A glutamate near the C-terminus of the RsiV family protein from Acetobacterium wieringae lies in an unusual loop, where valines and acidic residues alternate. This protein, possibly represented here by a single domain, is the target of a 124-residue nanobody. None of the designs has been made or assayed, and all structures and binding outcomes are computed.

Target sequence: MTQEQYRYSGGAHGNSEITAHSFGTRTGDELLLGDLLAIPDSQISTKLTAEFQQLKNTDPNYSDIDLTAIAGKLGTNSPYYLTTTGVCVFFNPYEVAPGAVGRVELIIPYTRTDLLVEVETLI

Starting nanobody: QVQLQQSGGGLVQAGGSLRLSCAASGRTYAIRNMGWFRQAPGKEREFVGGIQLRSGTITYADSVRGRFTISRDDAKATVYLQMNSLKPEDTAVYYCATNNRVFFGTSPSDWKIWGQGTQVTVSS

Backbone model:
Amino acid sequence: MTQEQYRYSGGAHGNSEITAHSFGTRTGDELLLGDLLAIPDSQISTKLTAEFQQLKNTDPNYSDIDLTAIAGKLGTNSPYYLTTTGVCVFFNPYEVAPGAVGRVELIIPYTRTDLLVEVETLI
Amino acid sequence: QVQLQQSGGGLVQAGGSLRLSCAASGRTYAIRNMGWFRQAPGKEREFVGGIQLRSGTITYADSVRGRFTISRDDAKATVYLQMNSLKPEDTAVYYCATNNRVFFGTSPSDWKIWGQGTQVTVSS
């Protein structure tokens, strides 16, 4: 089997090197965040906001993230990229936190089969 | 966890038709792909056709293209295999299967959860 590339589109951001990570296909179709999740589309915001809640509670750098703003922005087409350990869902500075927080990132480990489908290619 | 319950099948004369059903229960929203395989006596399990549930893309094995049709009823979490113009060489145990991969291959090893199997016998 030929290894396929998967691609997604994310937004540009002013102070981060993180952009939409290319996870392309042979057909050129883009994969949305919802395509990688083992979650009904209607539950994406609720389920992932709970993960950001845990970050807010356990990471001193994230004590000031705005969970209401996060919940309002999460959906099937939210920006993400792939890392060696998981899918990173992110917000740019100022989107959901004061500027001092900077970039807000949630890494969903590939071991979270309750949240992620099986992803064929790692970076 | 996902379970698959198959129904349909039986004995039919060549040229006839049958419809197989595969009903999923449990954590069905996590299913990405549904596939049909068949196994004739003394042969390996072979791919018949499959559907990617989010895109609706359907793939058929060449031996059944134009005769078999996959459809679905999302409200019932059920996928169907409509088999028309049946031939004696279509005689086999038919299995449905699922996985939660982004895409699927035609190898049985790509598929994680299997139905119990349904006998289809096509007499001449």
């Amino acid at each position: 089997m030929t290894q396929e590339q998967y691609r997604y589109s994310g937004g540009a951001h002013g102070n981060s090197e993180i952009t939409a990570h290319s996870f392309g296909t042979r057909t050129g179709d883009e994969l949305l965040l919802g395509d990688l999740l083992a979650i009904p589309d209607s539950q994406i915001s609720t389920k992932l906001t709970a993960e950001f809640q845990q970050l807010k509670n356990t990471d001193p750098n994230y004590s000031d993230i705005d969970l209401t703003a996060i919940a309002g922005k999460l959906g099937t087409n939210s920006p993400y990229y792939l890392t060696t350990t998981g899918v990173c869902v992110f917000f740019n500075p100022y989107e959901v936190a004061p500027g001092a927080v900077g970039r807000v990132e949630l890494i969903i480990p590939y071991t979270r089969t309750d949240l992620l489908v099986e992803v064929e290619t790692l970076i | 966890q996902v379970q698959l319950q198959q129904s349909g099948g039986g004995l039919v004369q060549a040229g006839g038709s049958l419809r197989l059903s595969c009903a999923a229960s449990g954590r069905t929203y996590a299913i990405r792909n549904m596939g049909w395989f068949r196994q004739a006596p003394g042969k390996e399990r072979e791919f018949v056709g499959g559907i990617q549930l989010r895109s609706g893309t359907i793939t058929y094995a060449d031996s059944v293209r134009g005769r078999f049709t996959i459809s679905r009823d999302d409200a019932k979490a059920t996928v169907y295999l409509q088999m028309n113009s049946l031939k004696p060489e279509d005689t086999a145990v038919y299995y449905c299967a699922t996985n939660n991969r982004v895409f699927f291959g035609t190898s049985p090893s790509d598929w994680k959860i299997w139905g119990q199997g349904t006998q289809v016998t096509v007499s001449s």

Residues are numbered sequentially along each chain, without an antibody numbering scheme. Every mutation is in the nanobody. The starting design, which the model cannot place reliably on the target, is the initial running best.

Trial 1 introduces Phe103→Asn in CDR3, and the design ranks lower. An aromatic ring gives way to a small polar amide, but neither version has a dependable pose, so no contact explains the decline.

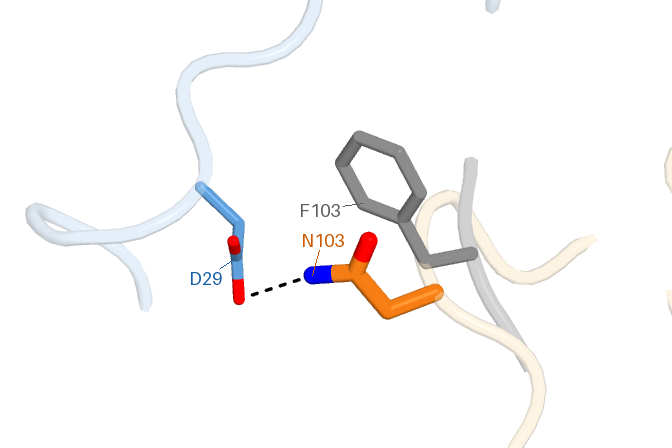
Phe103→Asn near target Asp29, with the old binder laid onto the new pose; close-ups show the old side chain in gray, the new one in orange and target residues in blue. Throughout, dashed lines are the polar contacts of just the one model drawn; the text follows the consensus of the predictions, so the two can differ.

Trial 2 makes Phe103→Lys, and predicted affinity is essentially unchanged. The added positive charge does not settle the nanobody on the target, and the starting design stays.

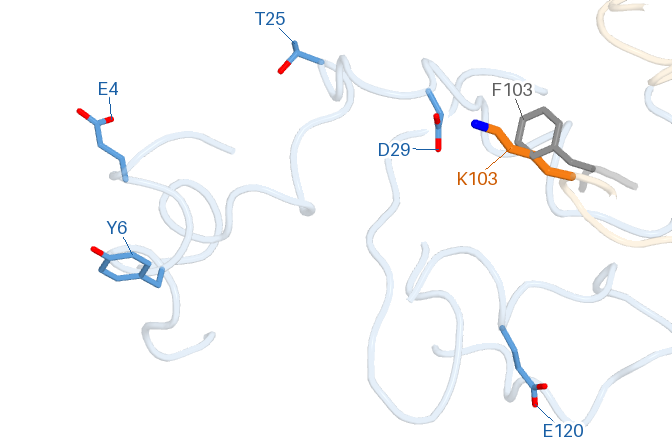
Phe103→Lys with target Glu4, Tyr6, Thr25, Asp29 and Glu120.

With Arg54→Thr in CDR2, trial 3 is less likely to bind, by the model. The mutation removes a long cationic side chain, which might matter against an acidic target, but the placement is too uncertain to show a lost partner.

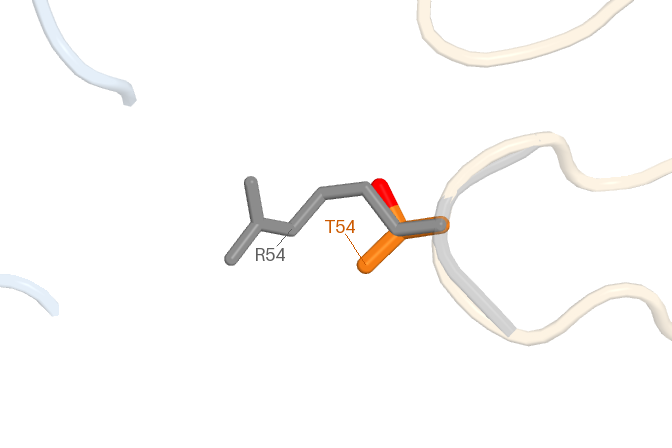
Arg54→Thr, with the old binder laid onto the new pose and no target residue close enough to draw.

Trial 4 combines Tyr29→Val/Arg54→His/Arg101→Pro, one mutation in each CDR, and ranks lower. The pose remains unresolved, and the loss cannot be assigned to any one of the three.

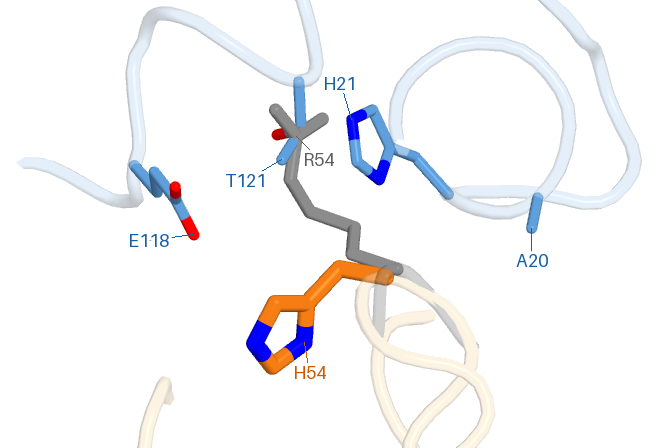
Arg54→His with target Ala20, His21, Glu118 and Thr121, the old binder laid onto the new pose.

Phe103→Gly, in trial 5, leaves the ranking about level. Removing the side chain entirely gives no clearer placement, and the starting design remains the running best.

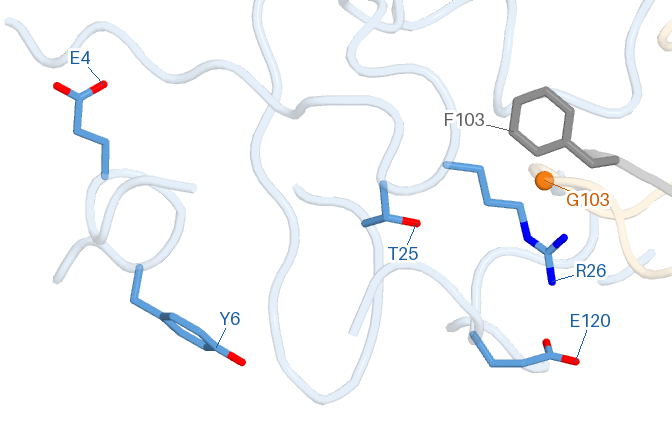
Phe103→Gly with target Glu4, Tyr6, Thr25, Arg26 and Glu120.

Trial 6 makes Arg101→Ser in CDR3, and predicted affinity increases sharply. A defined pose appears, in which the small serine rests against target Glu118. Elsewhere, nanobody Tyr29 lies on target Ala38, Ile39 and Pro40, and nanobody Phe103 meets target Phe23. A shorter side chain may let CDR3 settle in this sequence context, although the serine's modest contact hardly explains so large a gain. This design becomes the running best.

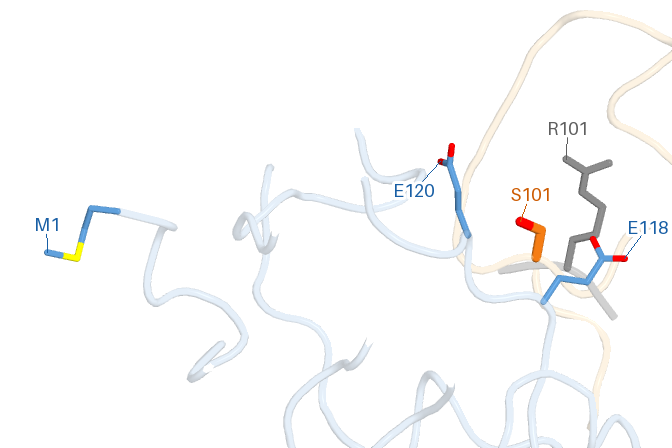
Arg101→Ser with target Met1, Glu118 and Glu120.

In trial 7, Tyr29→Leu/Thr59→Gln/Phe103→Trp ranks far lower. The model no longer finds a reliable pose. All three original residues touch the target in the running best: Tyr29 at the Ala38 to Pro40 loop, Thr59 through a hydrogen bond and packing with Arg26, and Phe103 at Phe23. Any of the replacements could be responsible, and all are discarded.

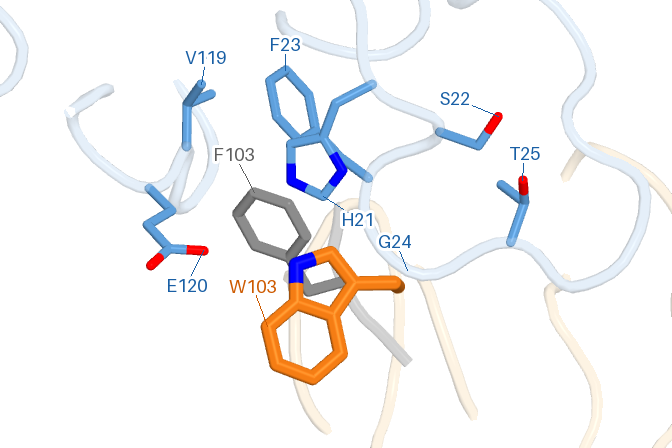
Phe103→Trp with target His21, Phe23, Val119 and Glu120, the variant laid onto the earlier pose.

Trial 8 repeats Phe103→Lys, now alongside Ser101, and the design is more likely to bind, by the model. Position 103 trades its contact with target Phe23 for packing and a salt bridge with target Glu120. The same mutation is neutral in trial 2, which suggests that the charge helps only once the loop is positioned near an acidic partner. Lys103 is carried forward.

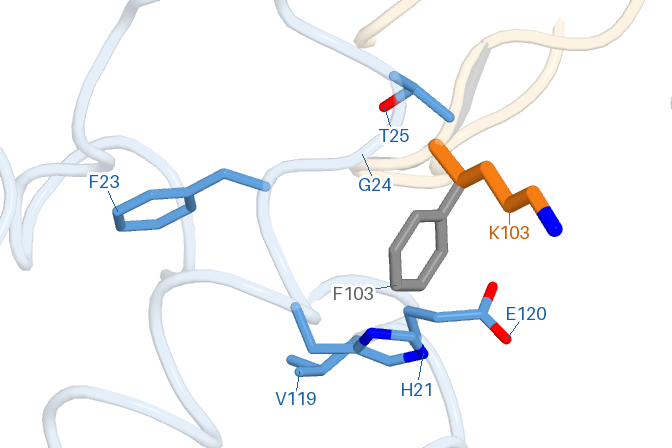
Phe103→Lys with target His21, Phe23, Val119 and Glu120.

Trial 9 tests Ala30→Ile in CDR1, with no appreciable change in predicted affinity. The pose shifts, but the isoleucine touches target Ala38 just as the alanine does. The extra hydrophobic bulk finds no new partner, and Ala30 is retained.

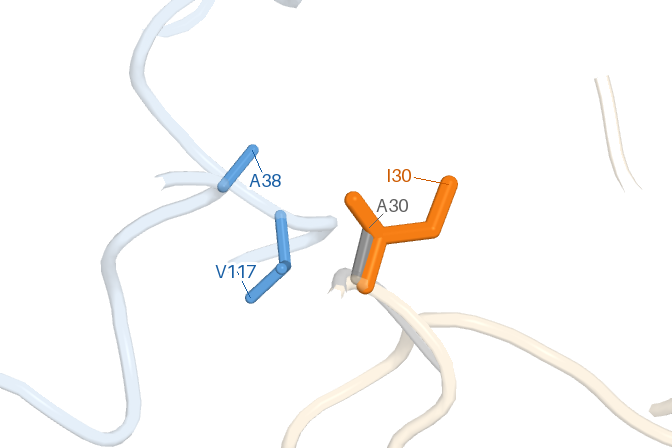
Ala30→Ile with target Ala38 and Val117.

Trial 10 brings together Ile31→Met/Ser55→Arg/Ser101→Arg and ranks higher. The pose moves, and both arginines engage acidic groups. In CDR2, Ser55 only grazes target Arg26, whereas Arg55 forms a salt bridge with target Asp35 and a hydrogen bond to the backbone of Glu30. In CDR3, Ser101 has only a marginal contact with target Glu118 in the running best, whereas Arg101 lies against it and forms salt bridges with both Glu118 and Glu120. Nanobody Asn100 also gains a contact with target Val117, while position 31 has no consistent partner before or after.

Charge complementarity is a plausible cause, but no mutation is isolated. The return of Arg101 shows that arginine is compatible with this position, so the gain in trial 6 probably depends on the surrounding sequence. All three mutations enter the running best.

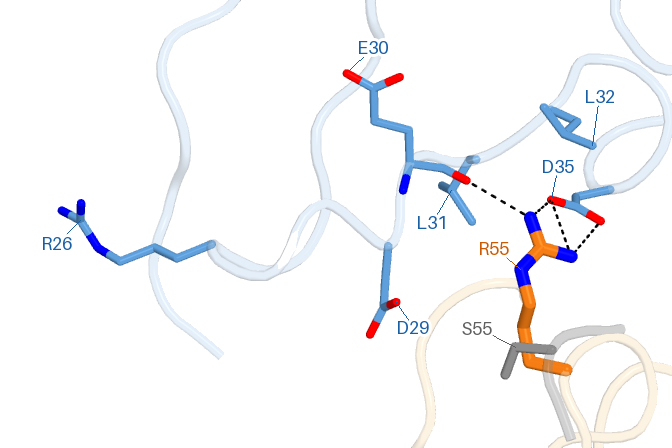
Ser55→Arg with target Arg26, Asp29, Glu30, Leu31, Leu32 and Asp35.

After Arg32→Met in CDR1, in trial 11, predicted affinity decreases steeply. Arg32 hydrogen bonds to the backbone of target Gly34, Asp35 and Leu37 and also leans on Val117. Methionine keeps much of the length but cannot donate those hydrogen bonds, and the defined pose disappears. The guanidinium group therefore seems to anchor CDR1, and Arg32 stays.

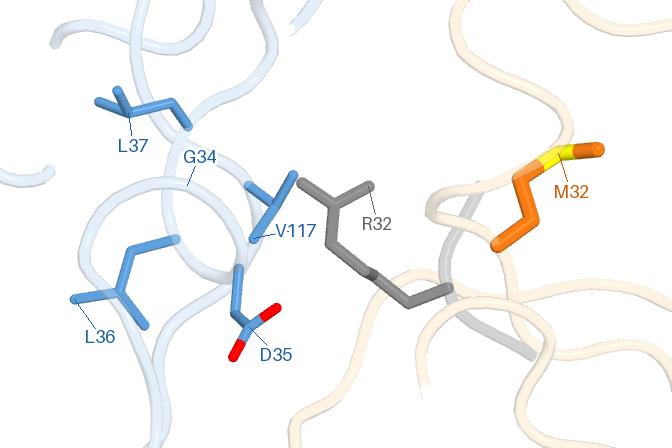
Arg32→Met with target Gly34, Asp35, Leu36, Leu37 and Val117, the variant laid onto the earlier pose.

Trial 12 makes Asn99→Thr in CDR3, and the design is far less likely to bind, by the model. Neither residue holds a steady contact with the target. However, nanobody Asn100, Val102 and Lys103 lose their packing against target Val117, Val119 and Glu120, respectively. Asn99 may support a loop shape that the β-branched threonine disturbs, and it is kept.

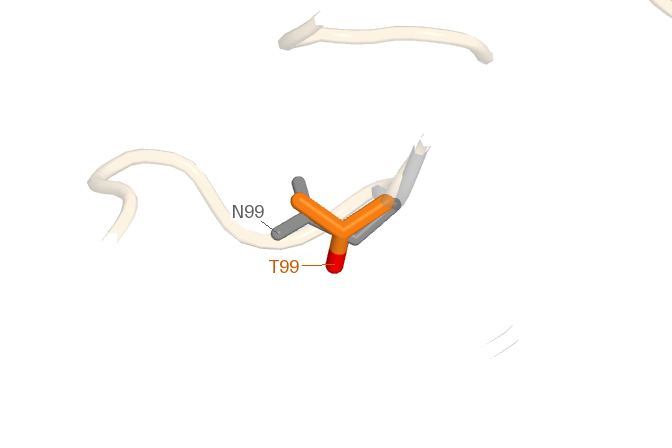
Asn99→Thr, with no target residue close enough to draw.

Tyr29→Ser in CDR1 places trial 13 far lower in the ranking. The tyrosine ring covers target Ala38, Ile39 and Pro40, and with serine the pose becomes unreliable. A hydroxyl without the ring apparently cannot serve this nonpolar patch. The failed combinations with valine and leucine here are consistent with that reading, though they do not isolate the position. Tyr29 remains.

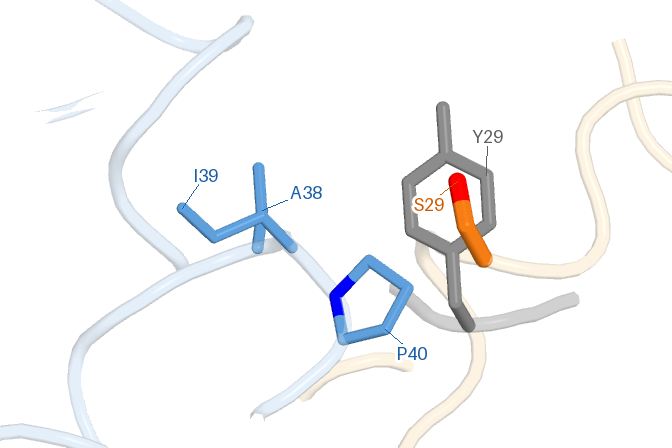
Tyr29→Ser with target Ala38, Ile39 and Pro40.

Trial 14 exchanges Arg27→Lys in CDR1 and ranks about the same. Arg27 only brushes target Ala38, Thr113 and Asp114, and the lysine has no persistent contact. The position appears peripheral, and the running best is unchanged.

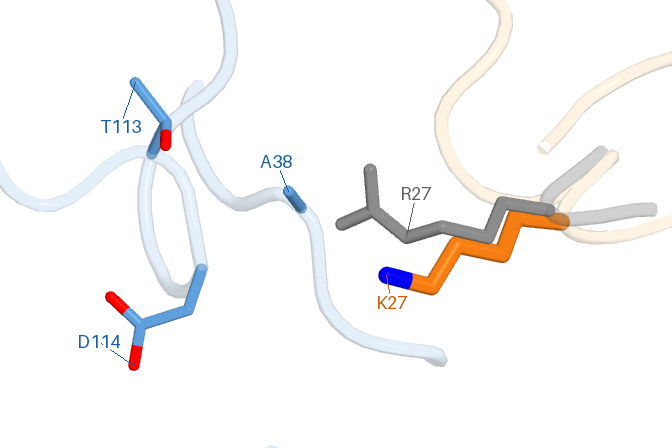
Arg27→Lys with target Ala38, Thr113 and Asp114.

In trial 15, Lys103→Tyr causes a large decrease in predicted affinity. The lysine lies against target Glu120, whereas the tyrosine contacts target Arg26 and Leu31. Nanobody Ala30 also loses target Ala38, and Asn100 loses Val117. The ring seems to find its new partners at the expense of the wider interface, in agreement with the preference for lysine over phenylalanine in trial 8. The mutation is rejected.

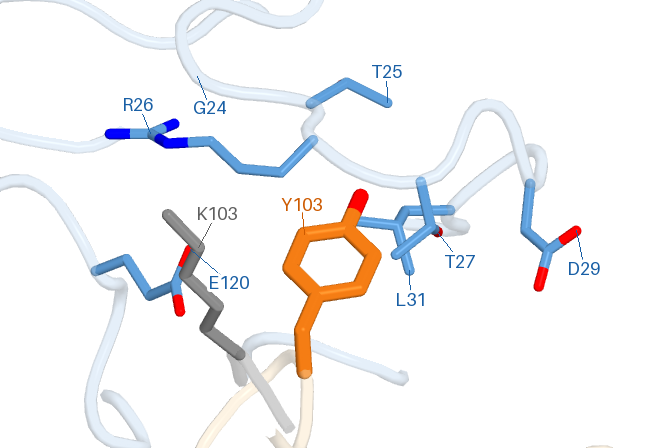
Lys103→Tyr with target Thr25, Arg26, Asp29, Leu31 and Glu120.

The best design overall is that of trial 10, which ranks far higher than the start and has a moderately confident predicted interface. Its net mutations are Ile31→Met/Ser55→Arg/Phe103→Lys, since position 101 returns to arginine.

Final nanobody: QVQLQQSGGGLVQAGGSLRLSCAASGRTYAMRNMGWFRQAPGKEREFVGGIQLRRGTITYADSVRGRFTISRDDAKATVYLQMNSLKPEDTAVYYCATNNRVKFGTSPSDWKIWGQGTQVTVSS

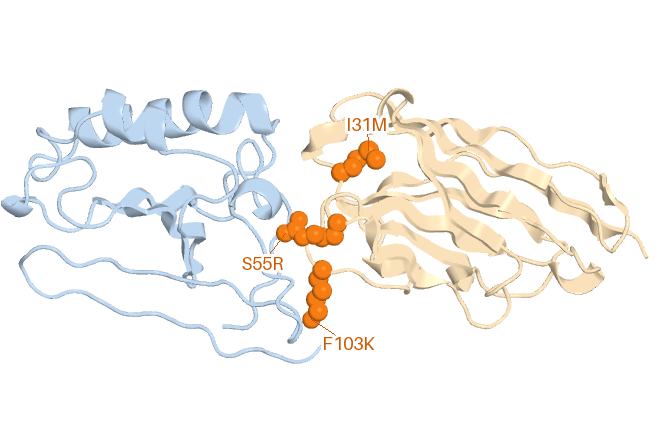
The final complex, with the target in pale blue, the nanobody in pale orange and side chains that differ from the start as orange spheres.

The predictions favor a binder that pairs positive side chains with two acidic regions of this target. In CDR2, Arg54 forms salt bridges with the helical target residues Asp35 and Asp41, and Arg55 also engages Asp35. In CDR3, Arg101 pairs with target Glu118 and Glu120, and Lys103 rests against Glu120. Nanobody Asn100 and Val102 make backbone-to-backbone hydrogen bonds with Glu118, with Asn100 lying on target Val117 and the hydrophobic Val102 on Leu31 and Val119. In CDR1, the predictions favor an aromatic ring at 29 over target Ala38 to Pro40, and an arginine at 32 that donates hydrogen bonds to the target backbone. Alanine suffices at 30, and either basic residue serves at 27.

The changes to avoid, by the model, are a small polar residue at 29, a nonpolar replacement for Arg32, an aromatic ring in place of Lys103, and threonine at 99, where even a residue without a steady target contact appears to hold the binding loop in shape.